# A minibinder for an AMP-binding enzyme C-terminal domain from Strongyloidea

A lone tryptophan, carried on a helix beside an exposed strand and an asparagine-rich loop, marked the binding site on this target, an AMP-binding enzyme C-terminal domain-containing protein from Strongyloidea. No binder described here was made or assayed; all structures and effects on binding were computed.

Target sequence: MDEEGSIEIVANKEDLIYDNNNGLVEHWNIERLLNQNDLIKGVQVVSIGRGQPVTAVCVLRNSQTNISHVRSELVAMCKKHMFPIPDRFAFVHDFPRIHTKIQKYRIREMLREGRISVY

Starting binder, 90 residues: GRVRHDDVILEYEIKDKKLILDSLILIDGSTVYKALSDKIEYDEEGHIKNSNLPLPKGRTVSISQDKKNGFVHIEITYPDGTTKVIIIKL

Predicted structure:
Amino acid sequence: MDEEGSIEIVANKEDLIYDNNNGLVEHWNIERLLNQNDLIKGVQVVSIGRGQPVTAVCVLRNSQTNISHVRSELVAMCKKHMFPIPDRFAFVHDFPRIHTKIQKYRIREMLREGRISVY
Amino acid sequence: GRVRHDDVILEYEIKDKKLILDSLILIDGSTVYKALSDKIEYDEEGHIKNSNLPLPKGRTVSISQDKKNGFVHIEITYPDGTTKVIIIKL
Repeated sequence: MDEEGSIEIVANKEDLIYDNNNGLVEHWNIERLLNQNDLIKGVQVVSIGRGQPVTAVCVLRNSQTNISHVRSELVAMCKKHMFPIPDRFAFVHDFPRIHTKIQKYRIREMLREGRISVY
Repeated sequence: GRVRHDDVILEYEIKDKKLILDSLILIDGSTVYKALSDKIEYDEEGHIKNSNLPLPKGRTVSISQDKKNGFVHIEITYPDGTTKVIIIKL
């Protein structure tokens, strides 16, 4: 947290999420919050289109952890901090990368094609 | 405040809950724009109109205001057509 709560972010324009009322979903704040949870290694908050479900795509720190438990804890975190709750959660083994950069567009494609289960 | 993306540094201030865009400089210290707010066009409601300004290396910067959400968008478009956006919440 920098000066009076950072209000600056740098994102690919295509990764911005808008709801049905053209409200900007602050996906970076949800990611920052959820990444604090010890049960996950990382989270990417995505949507496949305007007004489509907001999905938190997570990588578990321990692949044996119960998914329902993790989902419940992440939802509780959002509620506790008065953050928007993602519409759905997905759990993947790892994020697709090019040159160590996570490829959000590939995550969106996997969701669009039904290649990841959502909860 | 100050935000950096790539070799570009944007300097700004928030005064009386308004965003004032000061300068856009390069990391090598050269100044691309000074008094950036003077280069911005505003609509009749006082909101930032979409402004496109050239940057070195074939890039452009577009500054606009998302009135519904209370953000200023600073978009840098690269020669390959990709666009990065810096978002500042007012």

In the starting model, the binder's eighth strand paired with the target, its Thr83, Val85, Ile87 and Lys89 forming backbone hydrogen bonds with target Lys13, Ala11, Ile9 and Ile7, respectively. A script chose the replacements, all in the binder, and each trial was built on and compared with the running best, initially the starting design.

## Around target Lys13

In trial 1, Asp66 to Ser and Glu75 to Leu, when placed in the running best, shifted predicted binding very unfavorably. Binder Asp66 had only grazed target Tyr18, whereas Glu75 had formed a salt bridge with target Lys13. The variant could not be placed reliably on the target. Leucine cannot pair with a lysine's charge, which suggested a cause, though the two replacements were not separated.

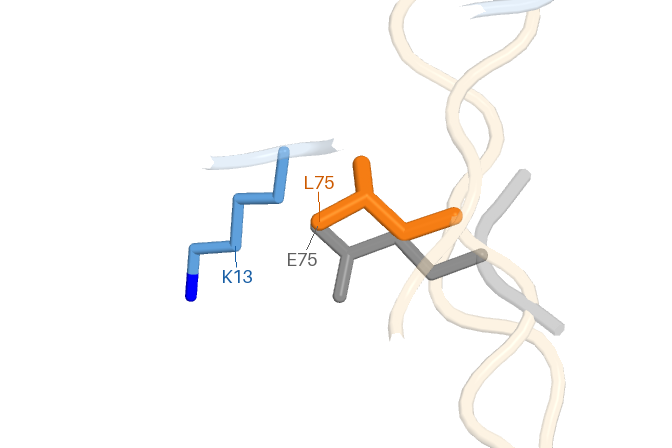
Glu75 to Leu beside target Lys13, with the old side chain in gray, the new one in orange and the target in blue. These views use one predicted model apiece and draw its polar contacts as dashes; some don't hold up in repeat predictions, and the text doesn't count them.

Trial 2 changed Glu75 to Phe alone, and the expected effect on affinity was detrimental. Again no dependable bound model emerged. An aromatic ring could in principle lie along target Lys13, but it apparently did not make up for the lost negative charge.

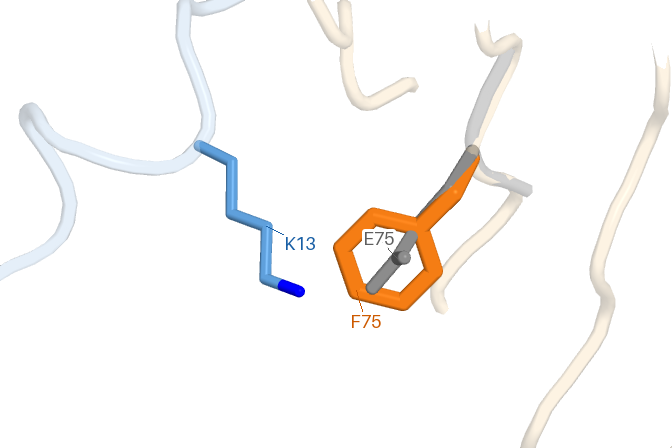
Glu75 to Phe, shown with target Lys13.

In trial 3, Arg4 to Met with Thr83 to Trp left the binder's predicted hold much looser. Binder Arg4 had scarcely reached target Val10, while Thr83 had rested against target Lys13 and bonded to its backbone. The variant's position was uncertain. Threonine suits a strand, and a bulky indole may have crowded this end of the pairing, although Met4 could also have contributed.

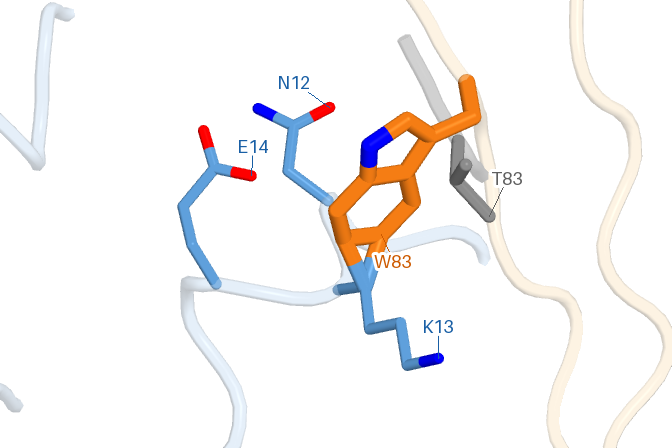
Thr83 to Trp, shown with target Asn12, Lys13 and Glu14.

## The hydrophobic patch and the asparagine loop

Trial 4 put Ile87 to Arg into the running best and moved computed binding sharply for the worse. Binder Ile87 had nestled against target Ile9, Leu16 and Trp28, and with arginine there was no convincing complex. Burying a charge among these nonpolar side chains would probably be costly.

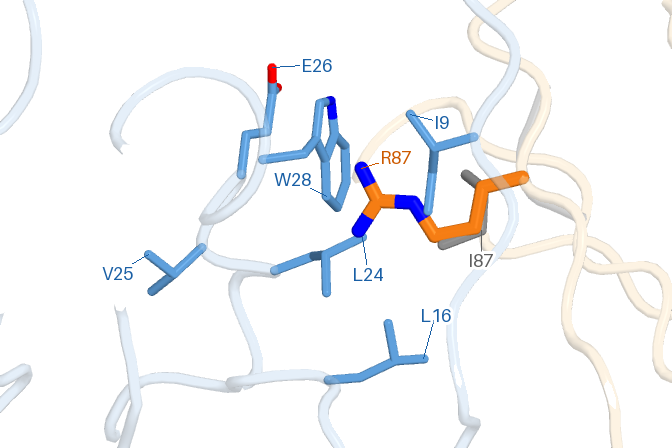
Ile87 to Arg, laid onto the earlier design's pose, with target Ile9, Leu16, Leu24, Val25, Glu26 and Trp28.

For Asn69 to Pro with Ile88 to Pro, in trial 5, the predicted effect on affinity was strongly detrimental. Binder Asn69 had hydrogen-bonded to the backbone of target Asn22 and Leu24; Ile88 had only brushed target Ile7 and Glu8. No trustworthy placement was found. Either proline could have been responsible, since one removed a hydrogen-bonding side chain and the other took a backbone NH from the pairing strand.

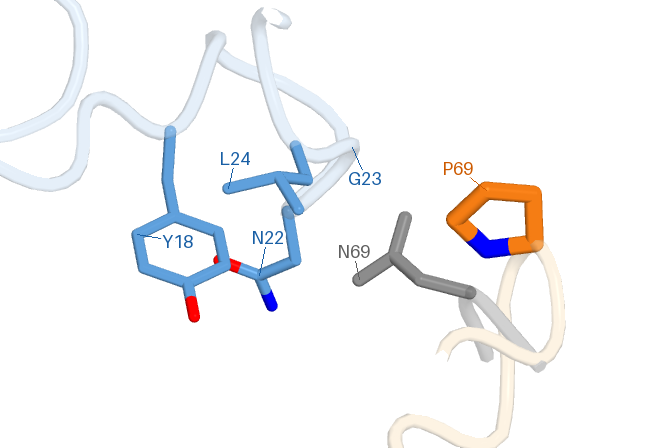
Asn69 to Pro, shown with target Tyr18, Asn22, Gly23 and Leu24.

## The target's strand, from Val10 toward Lys13

Trial 6, Glu75 to Asp with Lys84 to Met, left the modelled hold tighter than that of the running best. Binder Asp75 preserved the salt bridge with target Lys13. Met84 gave up lysine's hydrogen bond to target Asn12 but lay against both Ala11 and Asn12, plausibly a good use of a flexible nonpolar chain. Elsewhere, binder Val3 and Tyr12 moved from target Glu8 to Ile7. Neither replacement could be credited alone, and both were carried forward.

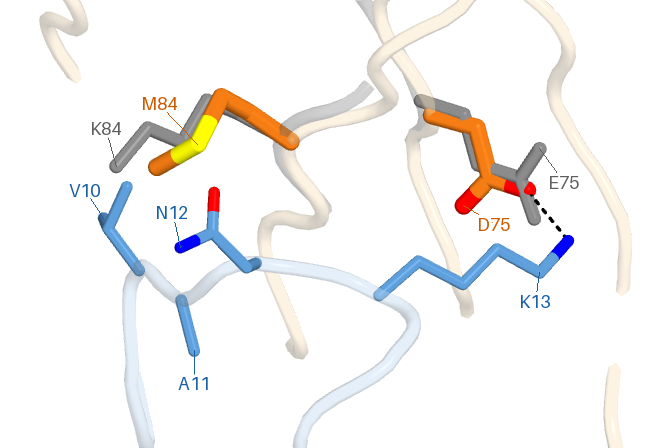
Lys84 to Met and Glu75 to Asp, shown with target Val10, Ala11, Asn12 and Lys13.

Val85 to Glu, introduced in trial 7, gave predicted binding a large unfavorable shift. Binder Val85 had bonded to the backbone of target Ala11 and leaned on target Lys13 and Leu16. The variant had no well-defined bound position. Despite the nearby lysine, a carboxylate seemed ill suited to lying against leucine, and glutamate also favors strands less than valine does.

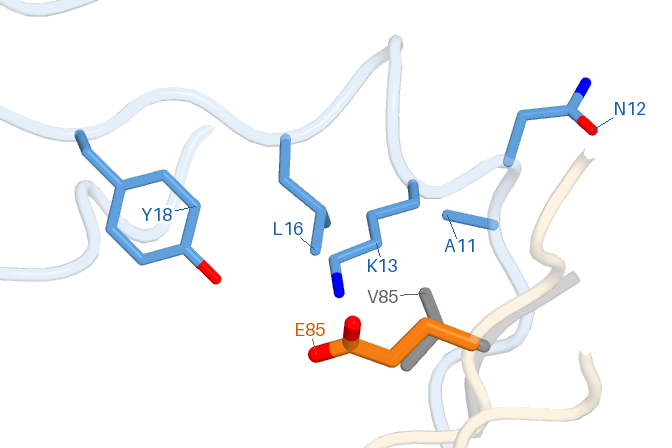
Val85 to Glu, shown with target Ala11, Asn12, Lys13, Leu16 and Tyr18.

Trial 8 combined His5 to Met with Ile14 to His, and the computed effect on affinity was beneficial. Binder Met5 touched target Val10 as histidine had, perhaps as a better nonpolar match. His14 lost isoleucine's contact with target Gly5 and found no steady partner. Binder Val3 and Tyr12 returned to target Glu8, the tyrosine with a hydrogen bond. The source of the gain was unresolved, and both replacements joined the running best.

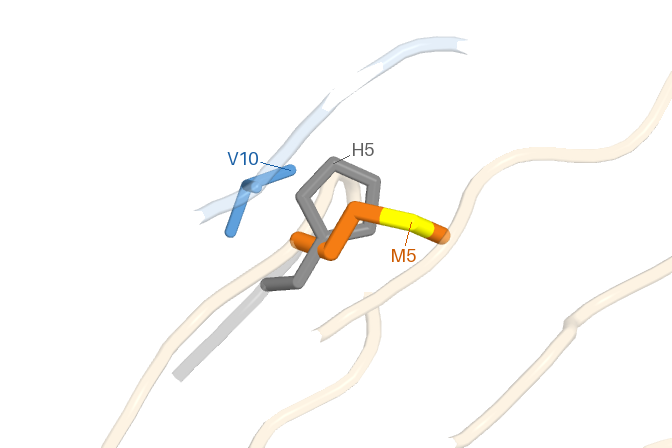
His5 to Met, shown with target Val10.

In trial 9, Met84 to Gln made the expected hold far looser. Where binder Met84 had covered target Ala11 and Asn12, glutamine made only glancing contact with Asn12 and Lys13. The binder shifted, and its Tyr12 lost the hydrogen bond to target Glu8. Because the two side chains are similar in length, methionine's nonpolar surface was probably what mattered.

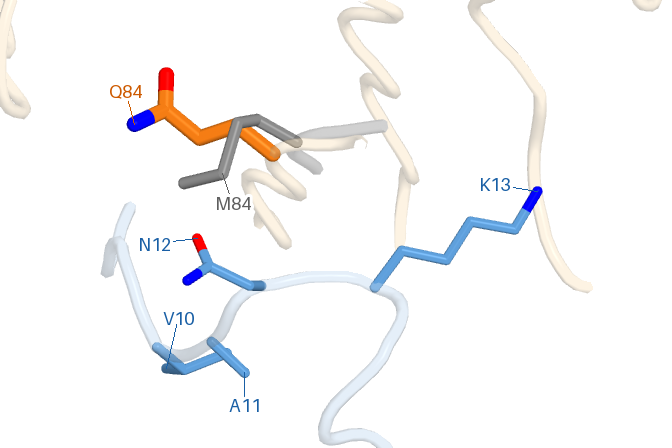
Met84 to Gln, shown with target Val10, Ala11, Asn12 and Lys13.

## The hydrophobic patch and the target's Ile7 and Glu8

Met84 to Ser and Ile87 to Trp, placed together in the running best for trial 10, shifted modelled binding very unfavorably. Binder Met84 had met target Ala11 and Asn12, and Ile87 had met target Ile9 and Leu16. The new complex could not be modelled with confidence. Serine may have been too small and polar, tryptophan too large, or both.

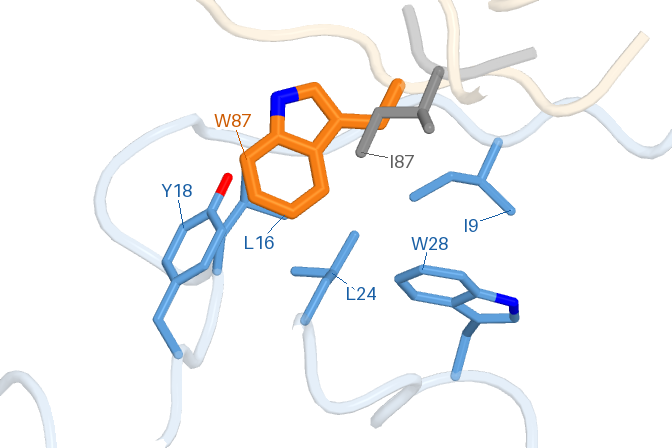
Ile87 to Trp, laid onto the earlier design's pose, with target Ile9, Leu16, Tyr18, Leu24 and Trp28.

The predicted effect on affinity of trial 11, Val3 to Tyr with His73 to Leu, was detrimental. Binder Tyr3 reached target Ile7 and Val10 instead of Glu8, while Leu73, like histidine, only skimmed target Leu16 and Tyr18. Some contacts appeared elsewhere, but binder Met5 left target Val10 and Tyr12 lost its bond to target Glu8. The larger ring may have displaced its neighbors, though it was not tried alone.

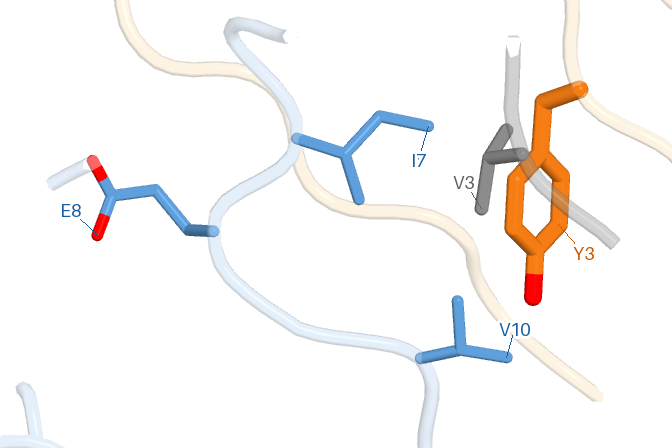
Val3 to Tyr, shown with target Ile7, Glu8 and Val10.

Ile87 to Thr, in trial 12, greatly loosened the computed hold. The contacts of binder Ile87 with target Ile9 and Leu16 gave way to an uncertain placement. Threonine kept isoleucine's branching but was smaller and carried a hydroxyl, so the patch appeared to need nonpolar bulk as well as a strand-friendly residue.

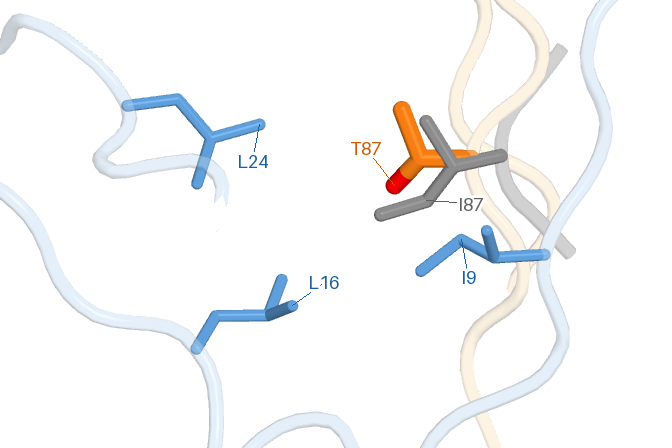
Ile87 to Thr, laid onto the earlier design's pose, with target Ile9, Leu16 and Leu24.

## The asparagine loop and the flanks of the strand

In trial 13, Tyr12 to Leu with Lys68 to Arg moved predicted binding far in the unfavorable direction. Binder Tyr12 had hydrogen-bonded to target Glu8, and Lys68 had lain along target Asn21 and Asn22, bonding to the Asn21 backbone. No reliable complex resulted. Leucine lacked the tyrosine hydroxyl, and arginine kept the charge in a different shape; either might have mattered.

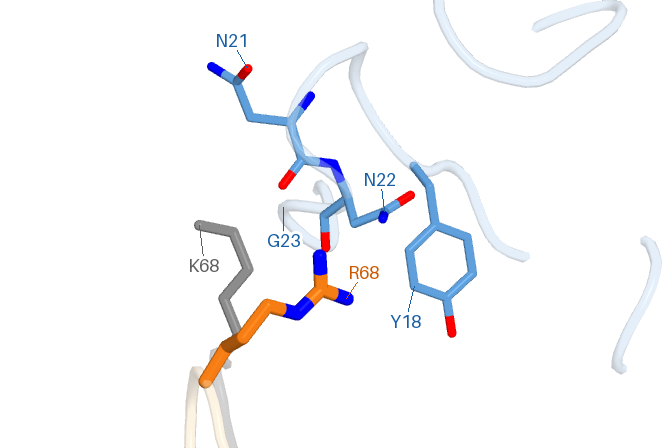
Lys68 to Arg, laid onto the earlier design's pose, with target Tyr18, Asn21, Asn22 and Gly23.

Trial 14 paired Met5 to Lys with Lys68 to Glu, and the expected effect on affinity was severely detrimental. Binder Lys5 still touched target Val10, but Glu68 had no lasting contact with the target. Glutamate cannot donate a hydrogen bond to a backbone carbonyl, which may explain its release of target Asn21. A charge beside the valine could have added to the cost.

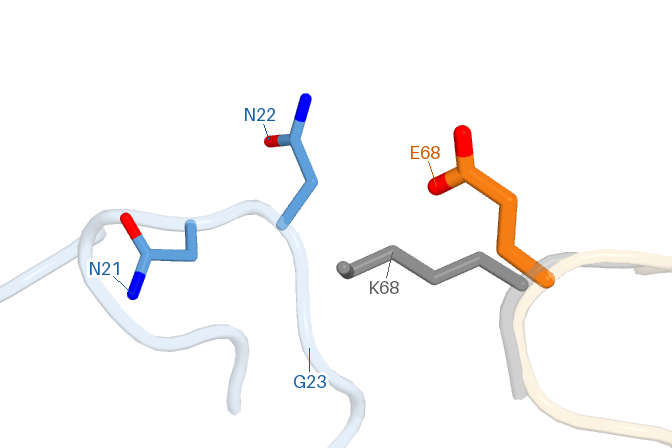
Lys68 to Glu, shown with target Asn21, Asn22 and Gly23.

His14 to Tyr with Met84 to Tyr, in trial 15, left the predicted hold about as it was. Binder Tyr14 grazed target Asp2 and Glu3, where histidine had lacked a steady partner. Tyr84 kept contact with target Asn12 but not Ala11, and binder Lys68 and Asn69 lost some loop contacts. The ring may have supplied enough nonpolar surface to stand in for methionine. The running best was unchanged.

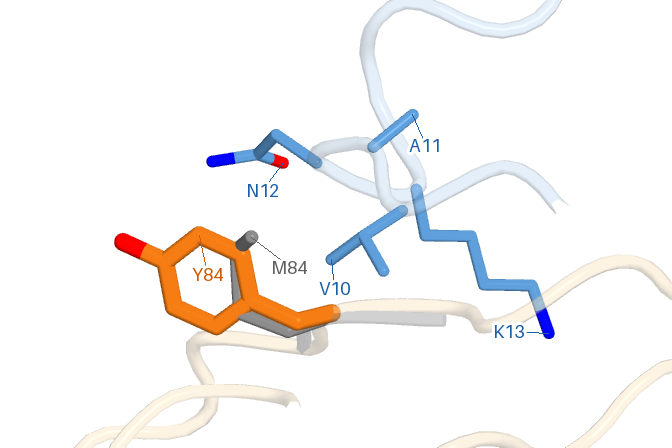
Met84 to Tyr, shown with target Val10, Ala11, Asn12 and Lys13.

Placing Asn69 to Asp and Lys89 to Asn in the running best, in trial 16, shifted computed binding unfavorably. Binder Asp69 lost the backbone bonds to target Asn22 and Leu24, plausibly because it lacked asparagine's donor group. Asn89 bonded to the backbone of target Ser6 rather than Ile7 and made a hydrogen bond to Glu8, while binder Tyr12 lost its own bond to that glutamate. Both the loop and the strand's end had changed, so the cause stayed open.

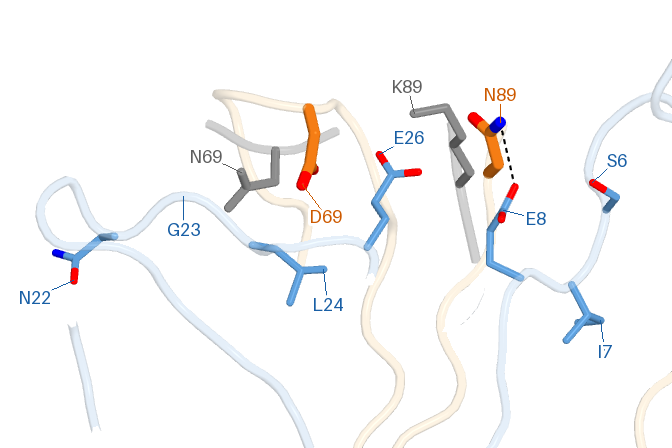
Lys89 to Asn and Asn69 to Asp, shown with target Ser6, Ile7, Glu8, Asn22, Gly23, Leu24 and Glu26.

## Between target Ile9 and Trp28

For Ile87 to Leu, in trial 17, the modelled effect on affinity was beneficial. Binder Leu87 kept the backbone bond with target Ile9, but its side chain settled against Trp28 instead of Ile9 and Leu16. Binder Lys89 also regained a salt bridge with target Glu26, present in the starting design. Leucine has isoleucine's size but branches farther out, which may have fitted the indole better. It was carried forward.

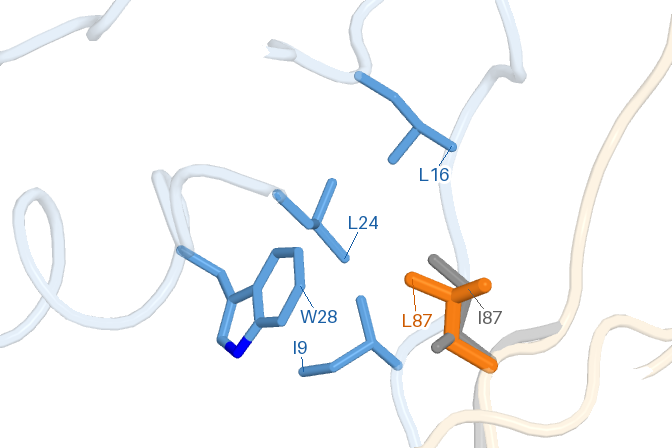
Ile87 to Leu, shown with target Ile9, Leu16, Leu24 and Trp28.

Trial 18, Tyr12 to Gln with Leu87 to Met, left the predicted hold much looser. Binder Gln12 bonded to the backbone of target Gly5, abandoning tyrosine's contacts with Ser6 and Glu8. Met87 reached target Ile9 and Leu16 as well as Trp28, but binder Met84 came away from target Ala11 and Asn12. Wider contact at one position evidently did not offset the losses, which could not be assigned to either replacement.

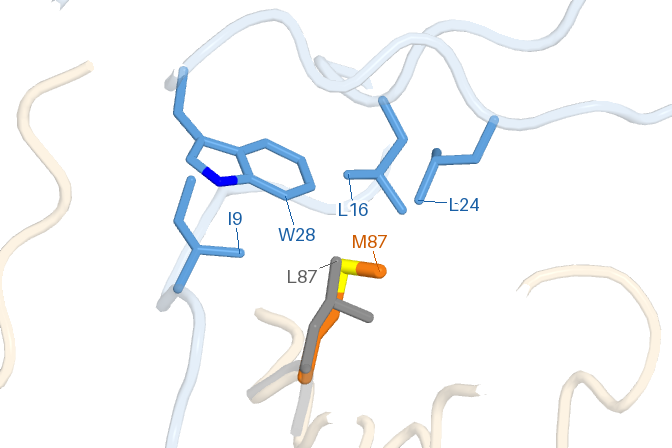
Leu87 to Met, shown with target Ile9, Leu16, Leu24 and Trp28.

## The interface as a whole

The best design came from trial 17 and carried His5 to Met, Ile14 to His, Glu75 to Asp, Lys84 to Met and Ile87 to Leu. It was predicted to bind far better than the start, with a confidently modelled interface in which binder His14 hydrogen-bonded to target Ser6.

Final binder: GRVRMDDVILEYEHKDKKLILDSLILIDGSTVYKALSDKIEYDEEGHIKNSNLPLPKGRTVSISQDKKNGFVHIDITYPDGTTMVILIKL

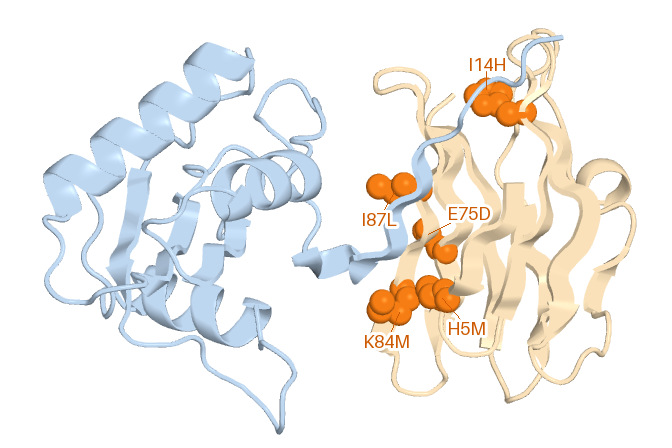
The final complex, with the target in pale blue, the binder in pale orange and side chains that differ from the start as orange spheres.

The predictions favored a binder strand paired with the target from Ile7 to Lys13 through binder positions 83, 85, 87 and 89. Single replacements gave the firmest guidance: a medium-sized aliphatic residue at 87, preferably leucine, against target Trp28; valine rather than an acid at 85, beside target Leu16; a side chain with ample nonpolar surface, such as methionine, at 84, over target Ala11 and Asn12; and an acid at 75, facing target Lys13.

Paired replacements more tentatively favored binder Met5 against target Val10, Tyr12 bonded to target Glu8, Lys68 and Asn69 along the asparagine loop, and Lys89 near target Glu26. The models argued against arginine or threonine at binder position 87, glutamate at 85, glutamine at 84 and uncharged residues at 75, and, less certainly, against acids at 68 and 69, tryptophan at 83 or 87, and proline at 69 or in the pairing strand.